# An antibody Fv against a Flavobacterium nuclear transport factor 2 family protein

The starting design was an antibody Fv that met this Flavobacterium protein mainly through heavy-chain loops and light-chain CDR-L1 and CDR-L2.

Target: MRKLFLVGLIFTCQMITAQQAEVQKVIEDFFVAFHAKDTIKMKDFCDDKMILKIIEENKNQVFTESFSDLLRSIGTTPEDIKFQENILSYDIKIDGKLASVWAPYEFYVNGKLSHKGVDVFQLFYDEKQWKIISLIYNIR

Starting design: VH: QVQLQQPGAELVMPGASVKLSCKASGYTFSRYFIHWVKQRPGEGLEWIGEINMGRGGTNDNQKFKGKATLTVDKSSSTAYMQLSSLTSEDSAVYYCARTSRSFFFGQYMDYWGQGTSVTVSS VL: DIQMTQSPSSLSASLGGKVTITCKASQDIGIHLAWYQHKPGKGPRLLIHYDELLGPGIPSRFSGSGSGRDYSFSISNLEPVDIATYYCLQRKRGNTFGAGTKLELK

Binder residues carry H: or L: and are numbered sequentially along each chain, not by an antibody scheme; unprefixed residues are the target's. In CDR-H3, H:Phe103 lay against Leu70, H:Phe104 against Phe34 and Phe107, and H:Phe105 against Thr77 and Phe83. Salt bridges joined H:Arg101 to Glu56, H:Glu50 to Lys59, and L:Asp51 and L:Glu52 to Lys112. All structures and outcomes here are model predictions, untested by experiment.

## CDR-H3 and the surface around Phe107

In step 1, predicted binding after H:F33I+H:F104V+L:D51W was worse than that of the starting design. H:Ile33 lost Phe63, and the small H:Val104 left Phe34 and Phe107 for Phe83. L:Trp51 rested against Lys112, but the light chain's salt bridges to it disappeared. Any of these losses could have contributed.

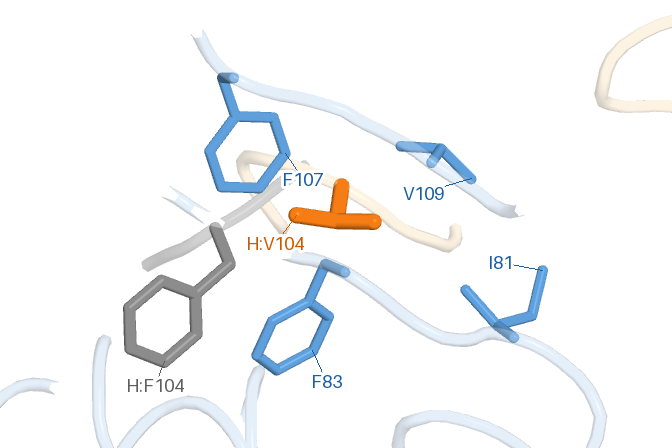
H:F104V near Phe83 and Phe107, with the old binder overlaid on the new pose; the old side chain is gray, the new one orange and target residues blue. The close-ups each come from a single predicted structure, whose polar contacts are dashed; a bond that most other predictions lack is treated as absent in the text.

In step 2, the H:G57K+H:F104K+L:G30L variant's modelled grip was tighter, and it became the working design. H:Lys104 kept the Phe34 and Phe107 contacts, added salt bridges to Glu85 and Asp119, and made backbone hydrogen bonds with His115 and Tyr137. Lysine plausibly suited this site because its hydrocarbon stem can lie along rings while its tip reaches acids. H:Lys57 also settled against Gln61 and L:Leu30 grazed Leu113 and Ser114, so the credit could not be assigned.

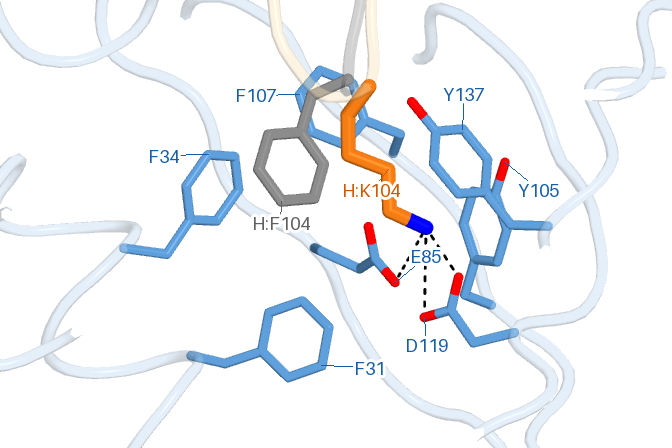
H:F104K among Phe34, Glu85, Phe107, Asp119 and Tyr137.

Once H:N59E+H:K104H+L:D51N was introduced in step 3, the predicted interaction stayed about the same, and the working design was retained. H:His104 replaced the salt bridges with hydrogen bonds to Glu85 and His115, suggesting that a polar group could stand in for the charge. In CDR-H2, H:Glu59 hydrogen-bonded to the Asn60 backbone, while L:Asn51 let go of Lys112.

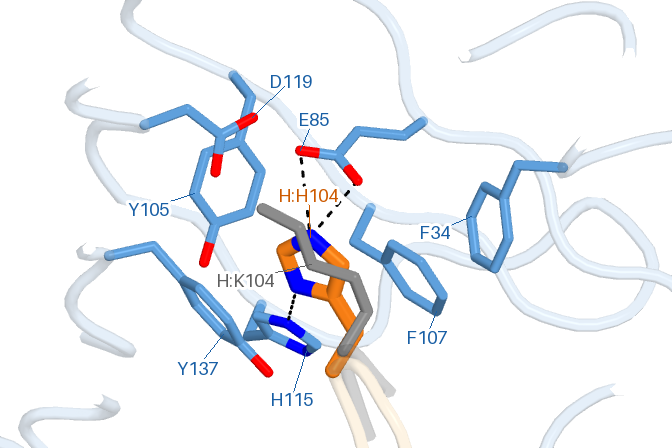
H:K104H beside Glu85, Tyr105, His115 and Tyr137.

Step 4's H:F29L+H:F105L+L:L53I variant was predicted to bind more tightly and became the working design. In CDR-H1, H:Leu29 reached Arg72, which phenylalanine had not engaged. H:Leu105 moved from Phe83 and Phe107 to Val109, and L:Ile53 from Asn110 to Ile81, now joined by L:Tyr50. These aliphatic pairings may have fitted better, even though H:Arg31 lost its salt bridge to Asp69.

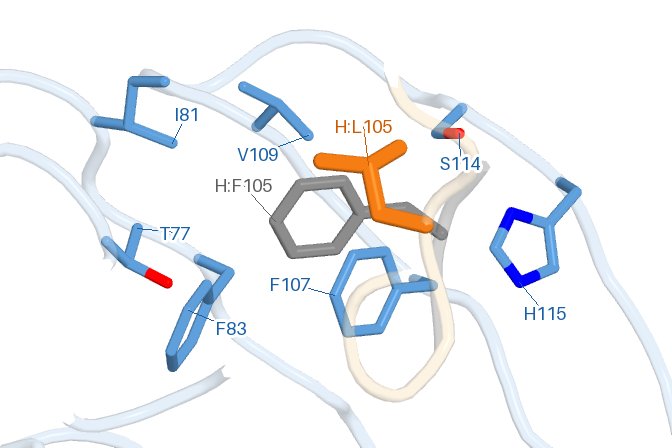
H:F105L near Phe83, Phe107 and Val109.

## CDR-L1, CDR-H3 and the strands they face

With H:K57N+L:L30I+L:H32Y in step 5, computed affinity fell sharply. H:Asn57 and L:Ile30 kept much the same contacts as their predecessors. L:Tyr32, however, lost histidine's hydrogen bond to the Ser114 backbone and only skimmed that strand, and L:Tyr50 left Ile81. The larger ring's poor fit was the likeliest cause, though it was not tested alone.

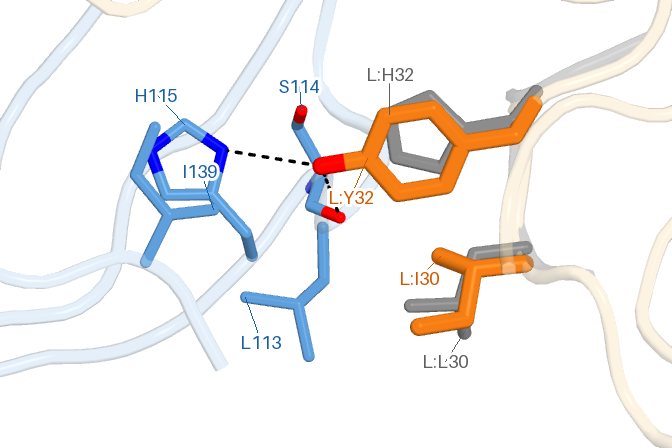
L:H32Y and L:L30I beside Leu113, Ser114 and His115.

In step 6, predicted binding after H:K57Y+H:K104Q+L:K92Y was on par with the working design, which stayed in place. H:Gln104 hydrogen-bonded to Glu85, Tyr105 and His115, again suggesting that polar reach could replace salt bridges. H:Tyr57 still lay against Gln61. In CDR-L3, L:Tyr92 kept the backbone bond to Asn58 but lost the bond to Arg140.

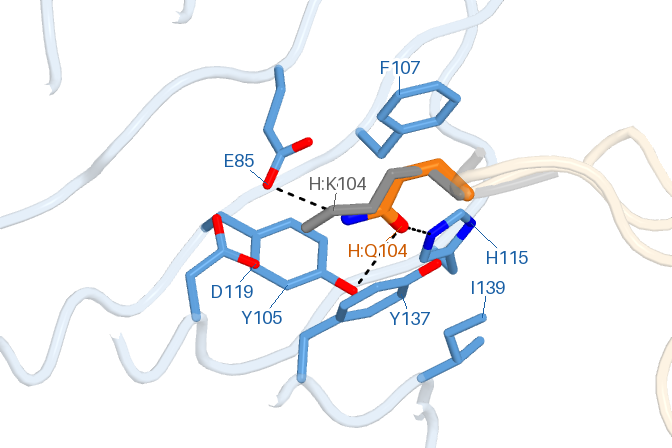
H:K104Q among Glu85, Tyr105, Phe107 and His115.

In step 7, the H:L29F+H:T58I+H:F103R variant's modelled grip was looser. H:Phe103 had nestled among Phe34, Leu70, Ile74, Leu135 and Tyr137, a hydrophobic site ill suited to a charge. H:Arg103 lay instead by Ile54 and Phe63 and paired with Glu56, which H:Arg101 lost. H:Phe29 also gave up Arg72, and H:Ile58 lost a faint contact with Gln61.

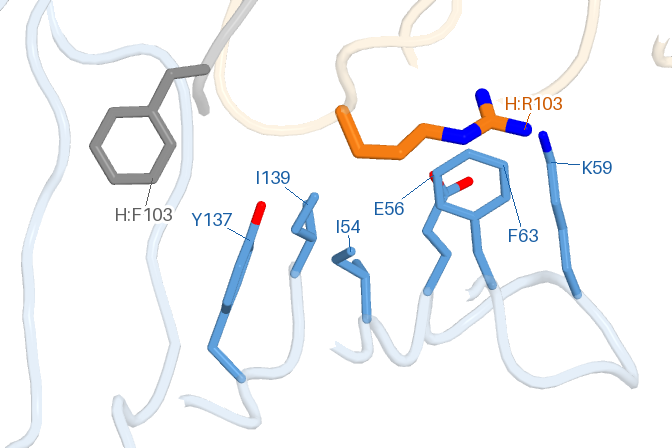
H:F103R near Ile54, Glu56 and Phe63, with the old binder overlaid on the new pose.

Once H:R31V+L:I31H+L:R93T went in at step 8, the predicted interaction weakened greatly. H:Val31 no longer reached Phe63 or Asp69. L:His31 kept only Lys112 from isoleucine's seat on Val109, Lys112 and Ser114, and L:Thr93 merely brushed Asn58. Losing contact in several loops at once probably explained the large drop.

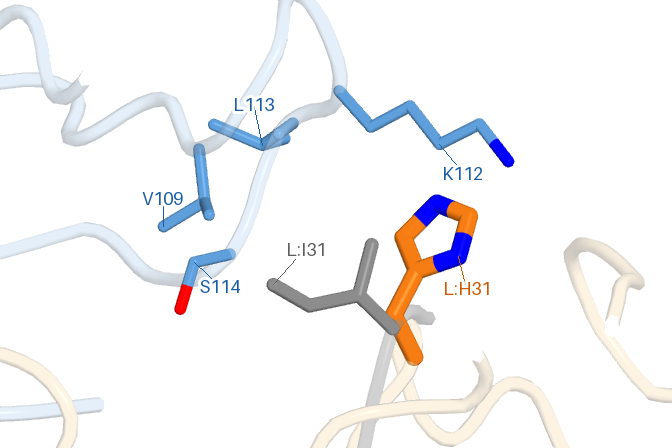
L:I31H beside Val109, Lys112 and Ser114.

## The heavy-chain loops around Glu56 and Phe63

Step 9's H:L29F+H:R101S+L:L30Y variant was predicted to bind less tightly. The short H:Ser101 lost arginine's salt bridge to Glu56 and only grazed Phe63, while H:Phe29 again missed Arg72. L:Tyr30 gained a firmer contact with Leu113 and H:Arg31 regained its Asp69 salt bridge, apparently without making up the loss.

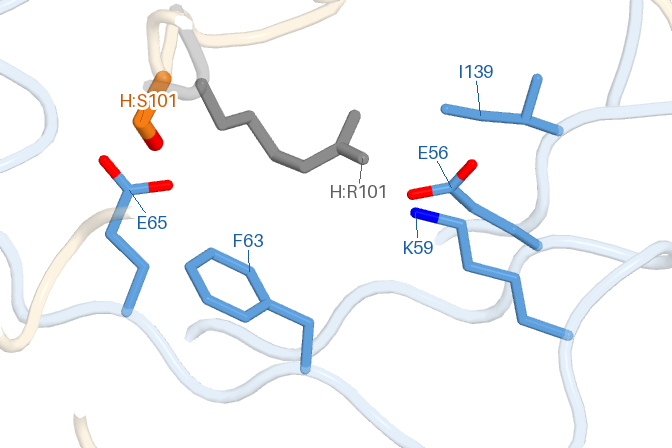
H:R101S near Glu56, Phe63 and Glu65.

With H:R101E+H:F103Y+L:R93Y in step 10, computed affinity fell. The pose shifted, and H:Glu101 made no lasting contact, perhaps repelled by Glu56. H:Tyr103, despite adding only a hydroxyl, left the hydrophobic site for Ile54, Glu56 and Phe63 and hydrogen-bonded to Lys59. L:Tyr93 scarcely reached Asn58.

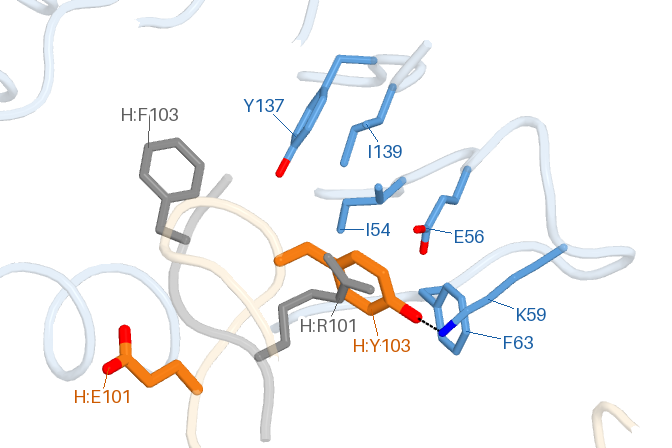
H:F103Y and H:R101E near Glu56, Lys59 and Phe63, with the old binder overlaid on the new pose.

In step 11, predicted binding after H:R55N+H:Q107N+L:D51S matched that of the working design, so nothing was adopted. H:Asn55 lost the hydrogen bond to Thr64 and L:Ser51 the salt bridge to Lys112, suggesting that both were dispensable. Neither H:Gln107 nor its replacement engaged the target.

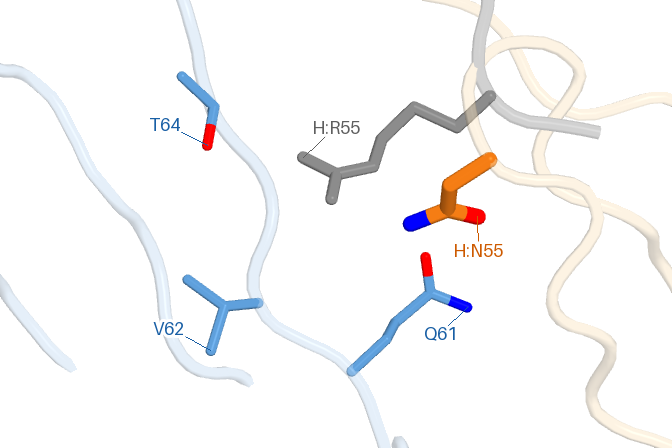
H:R55N beside Gln61, Val62 and Thr64.

In step 12, the H:F33M+H:E50F+H:F103L variant's modelled grip was looser. H:Met33 preserved the Phe63 contact, but H:Phe50 could not form glutamate's salt bridge to Lys59. The pose shifted, H:Leu103 moved to Ile54, Glu56 and Phe63, and H:Arg101 lost its salt bridge. Hydrophobicity alone seemed insufficient to hold phenylalanine's place.

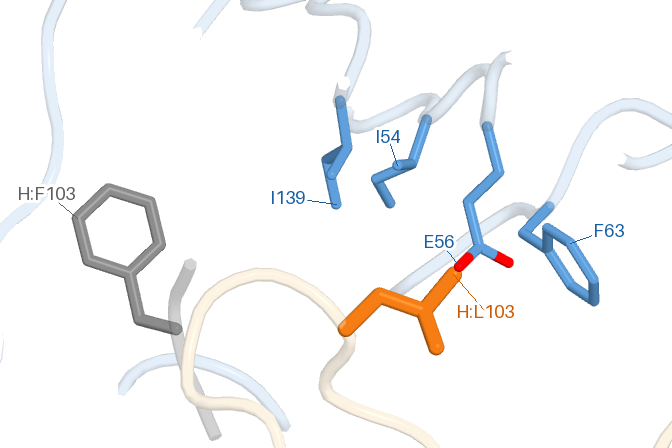
H:F103L near Ile54, Glu56 and Phe63, with the old binder overlaid on the new pose.

## CDR-H2, CDR-L2 and the neighbouring target loops

Once H:Y32E+H:G54K+H:R55S was introduced in step 13, the predicted interaction was essentially unchanged, and the working design stood. H:Glu32 and H:Lys54, like their predecessors, had no persistent target partner. H:Ser55 dropped the Thr64 bond, further evidence that it contributed little.

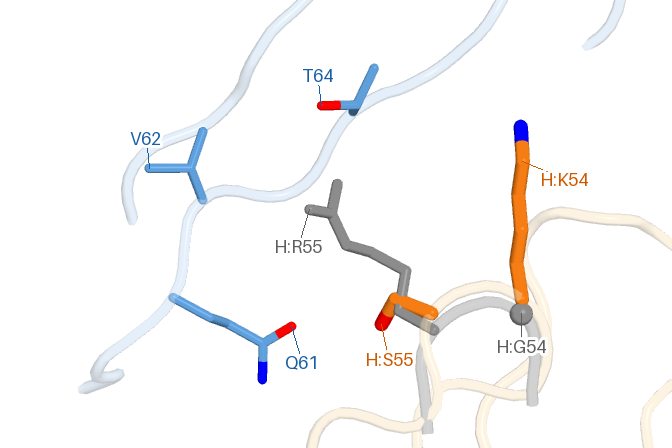
H:R55S and H:G54K near Gln61, Val62 and Thr64.

Step 14's H:K57P+H:N59Q+L:D51S variant was predicted to bind about as tightly as the working design and was not adopted. H:Pro57 traded packing against Gln61 for a backbone hydrogen bond, and H:Gln59 stayed against Lys59. L:Ser51 again released Lys112, perhaps tolerably because L:Glu52 remained to pair with it.

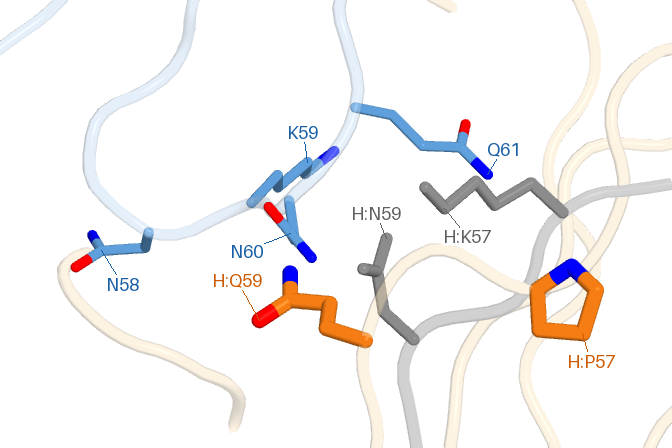
H:N59Q and H:K57P beside Lys59, Asn60 and Gln61.

With H:N59S+H:L105F+L:I53S in step 15, computed affinity fell. H:Phe105 returned from Val109 to Phe83 and Phe107, and H:Lys104 lost Tyr105. L:Ser53 exchanged hydrophobic contact with Ile81 for a hydrogen bond to Asn110, while H:Ser59 hardly reached Lys59. This fitted a preference for the aliphatic pairings of step 4, without isolating either.

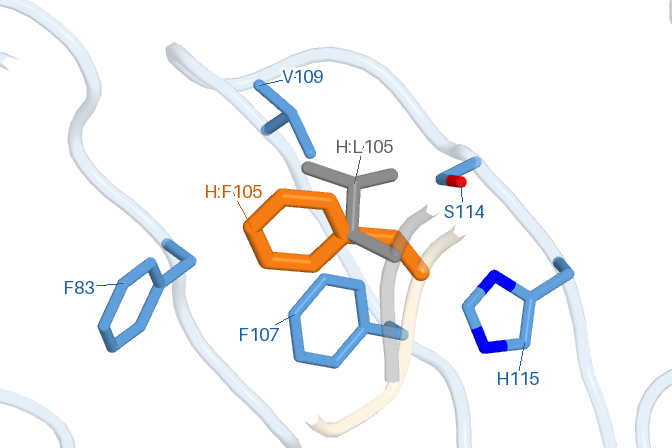
H:L105F near Phe83, Phe107 and Val109.

## What the target wants

The best design came from step 4 and carried H:F29L+H:G57K+H:F104K+H:F105L+L:G30L+L:L53I. It was predicted to bind far better than the start, with a confidently modelled interface.

Final design: VH: QVQLQQPGAELVMPGASVKLSCKASGYTLSRYFIHWVKQRPGEGLEWIGEINMGRGKTNDNQKFKGKATLTVDKSSSTAYMQLSSLTSEDSAVYYCARTSRSFKLGQYMDYWGQGTSVTVSS VL: DIQMTQSPSSLSASLGGKVTITCKASQDILIHLAWYQHKPGKGPRLLIHYDEILGPGIPSRFSGSGSGRDYSFSISNLEPVDIATYYCLQRKRGNTFGAGTKLELK

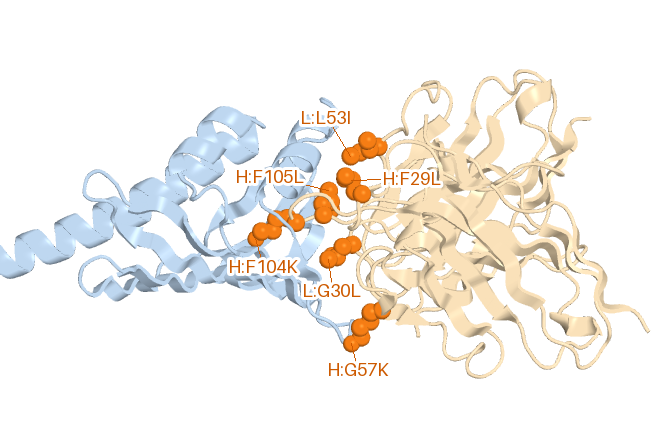
The final complex, with the target pale blue, the binder pale orange and side chains that differ from the start as orange spheres.

Mutations always came in groups, so preferences at single positions are inferences. The predictions favored an interface centred on CDR-H3: H:Arg101 paired with Glu56, H:Phe103 in the hydrophobic site around Leu70, and H:Lys104 running past Phe107 to Glu85 and Asp119, with histidine or glutamine as plausible substitutes for that lysine. Around this core, they favored aliphatic side chains, with H:Leu29 at Arg72, H:Leu105 and L:Ile31 at Val109, and L:Ile53 at Ile81. They also favored keeping L:His32 at the Ser114 backbone, H:Arg31 by Phe63 and Asp69, and H:Glu50 at Lys59.

H:Arg55 and L:Asp51 appeared to tolerate small polar replacements, and H:Lys57 varied ones. The predictions argued against replacing H:Phe103 or H:Arg101 or putting valine at H:104, and most strongly against the combinations that disturbed L:Ile31 or L:His32.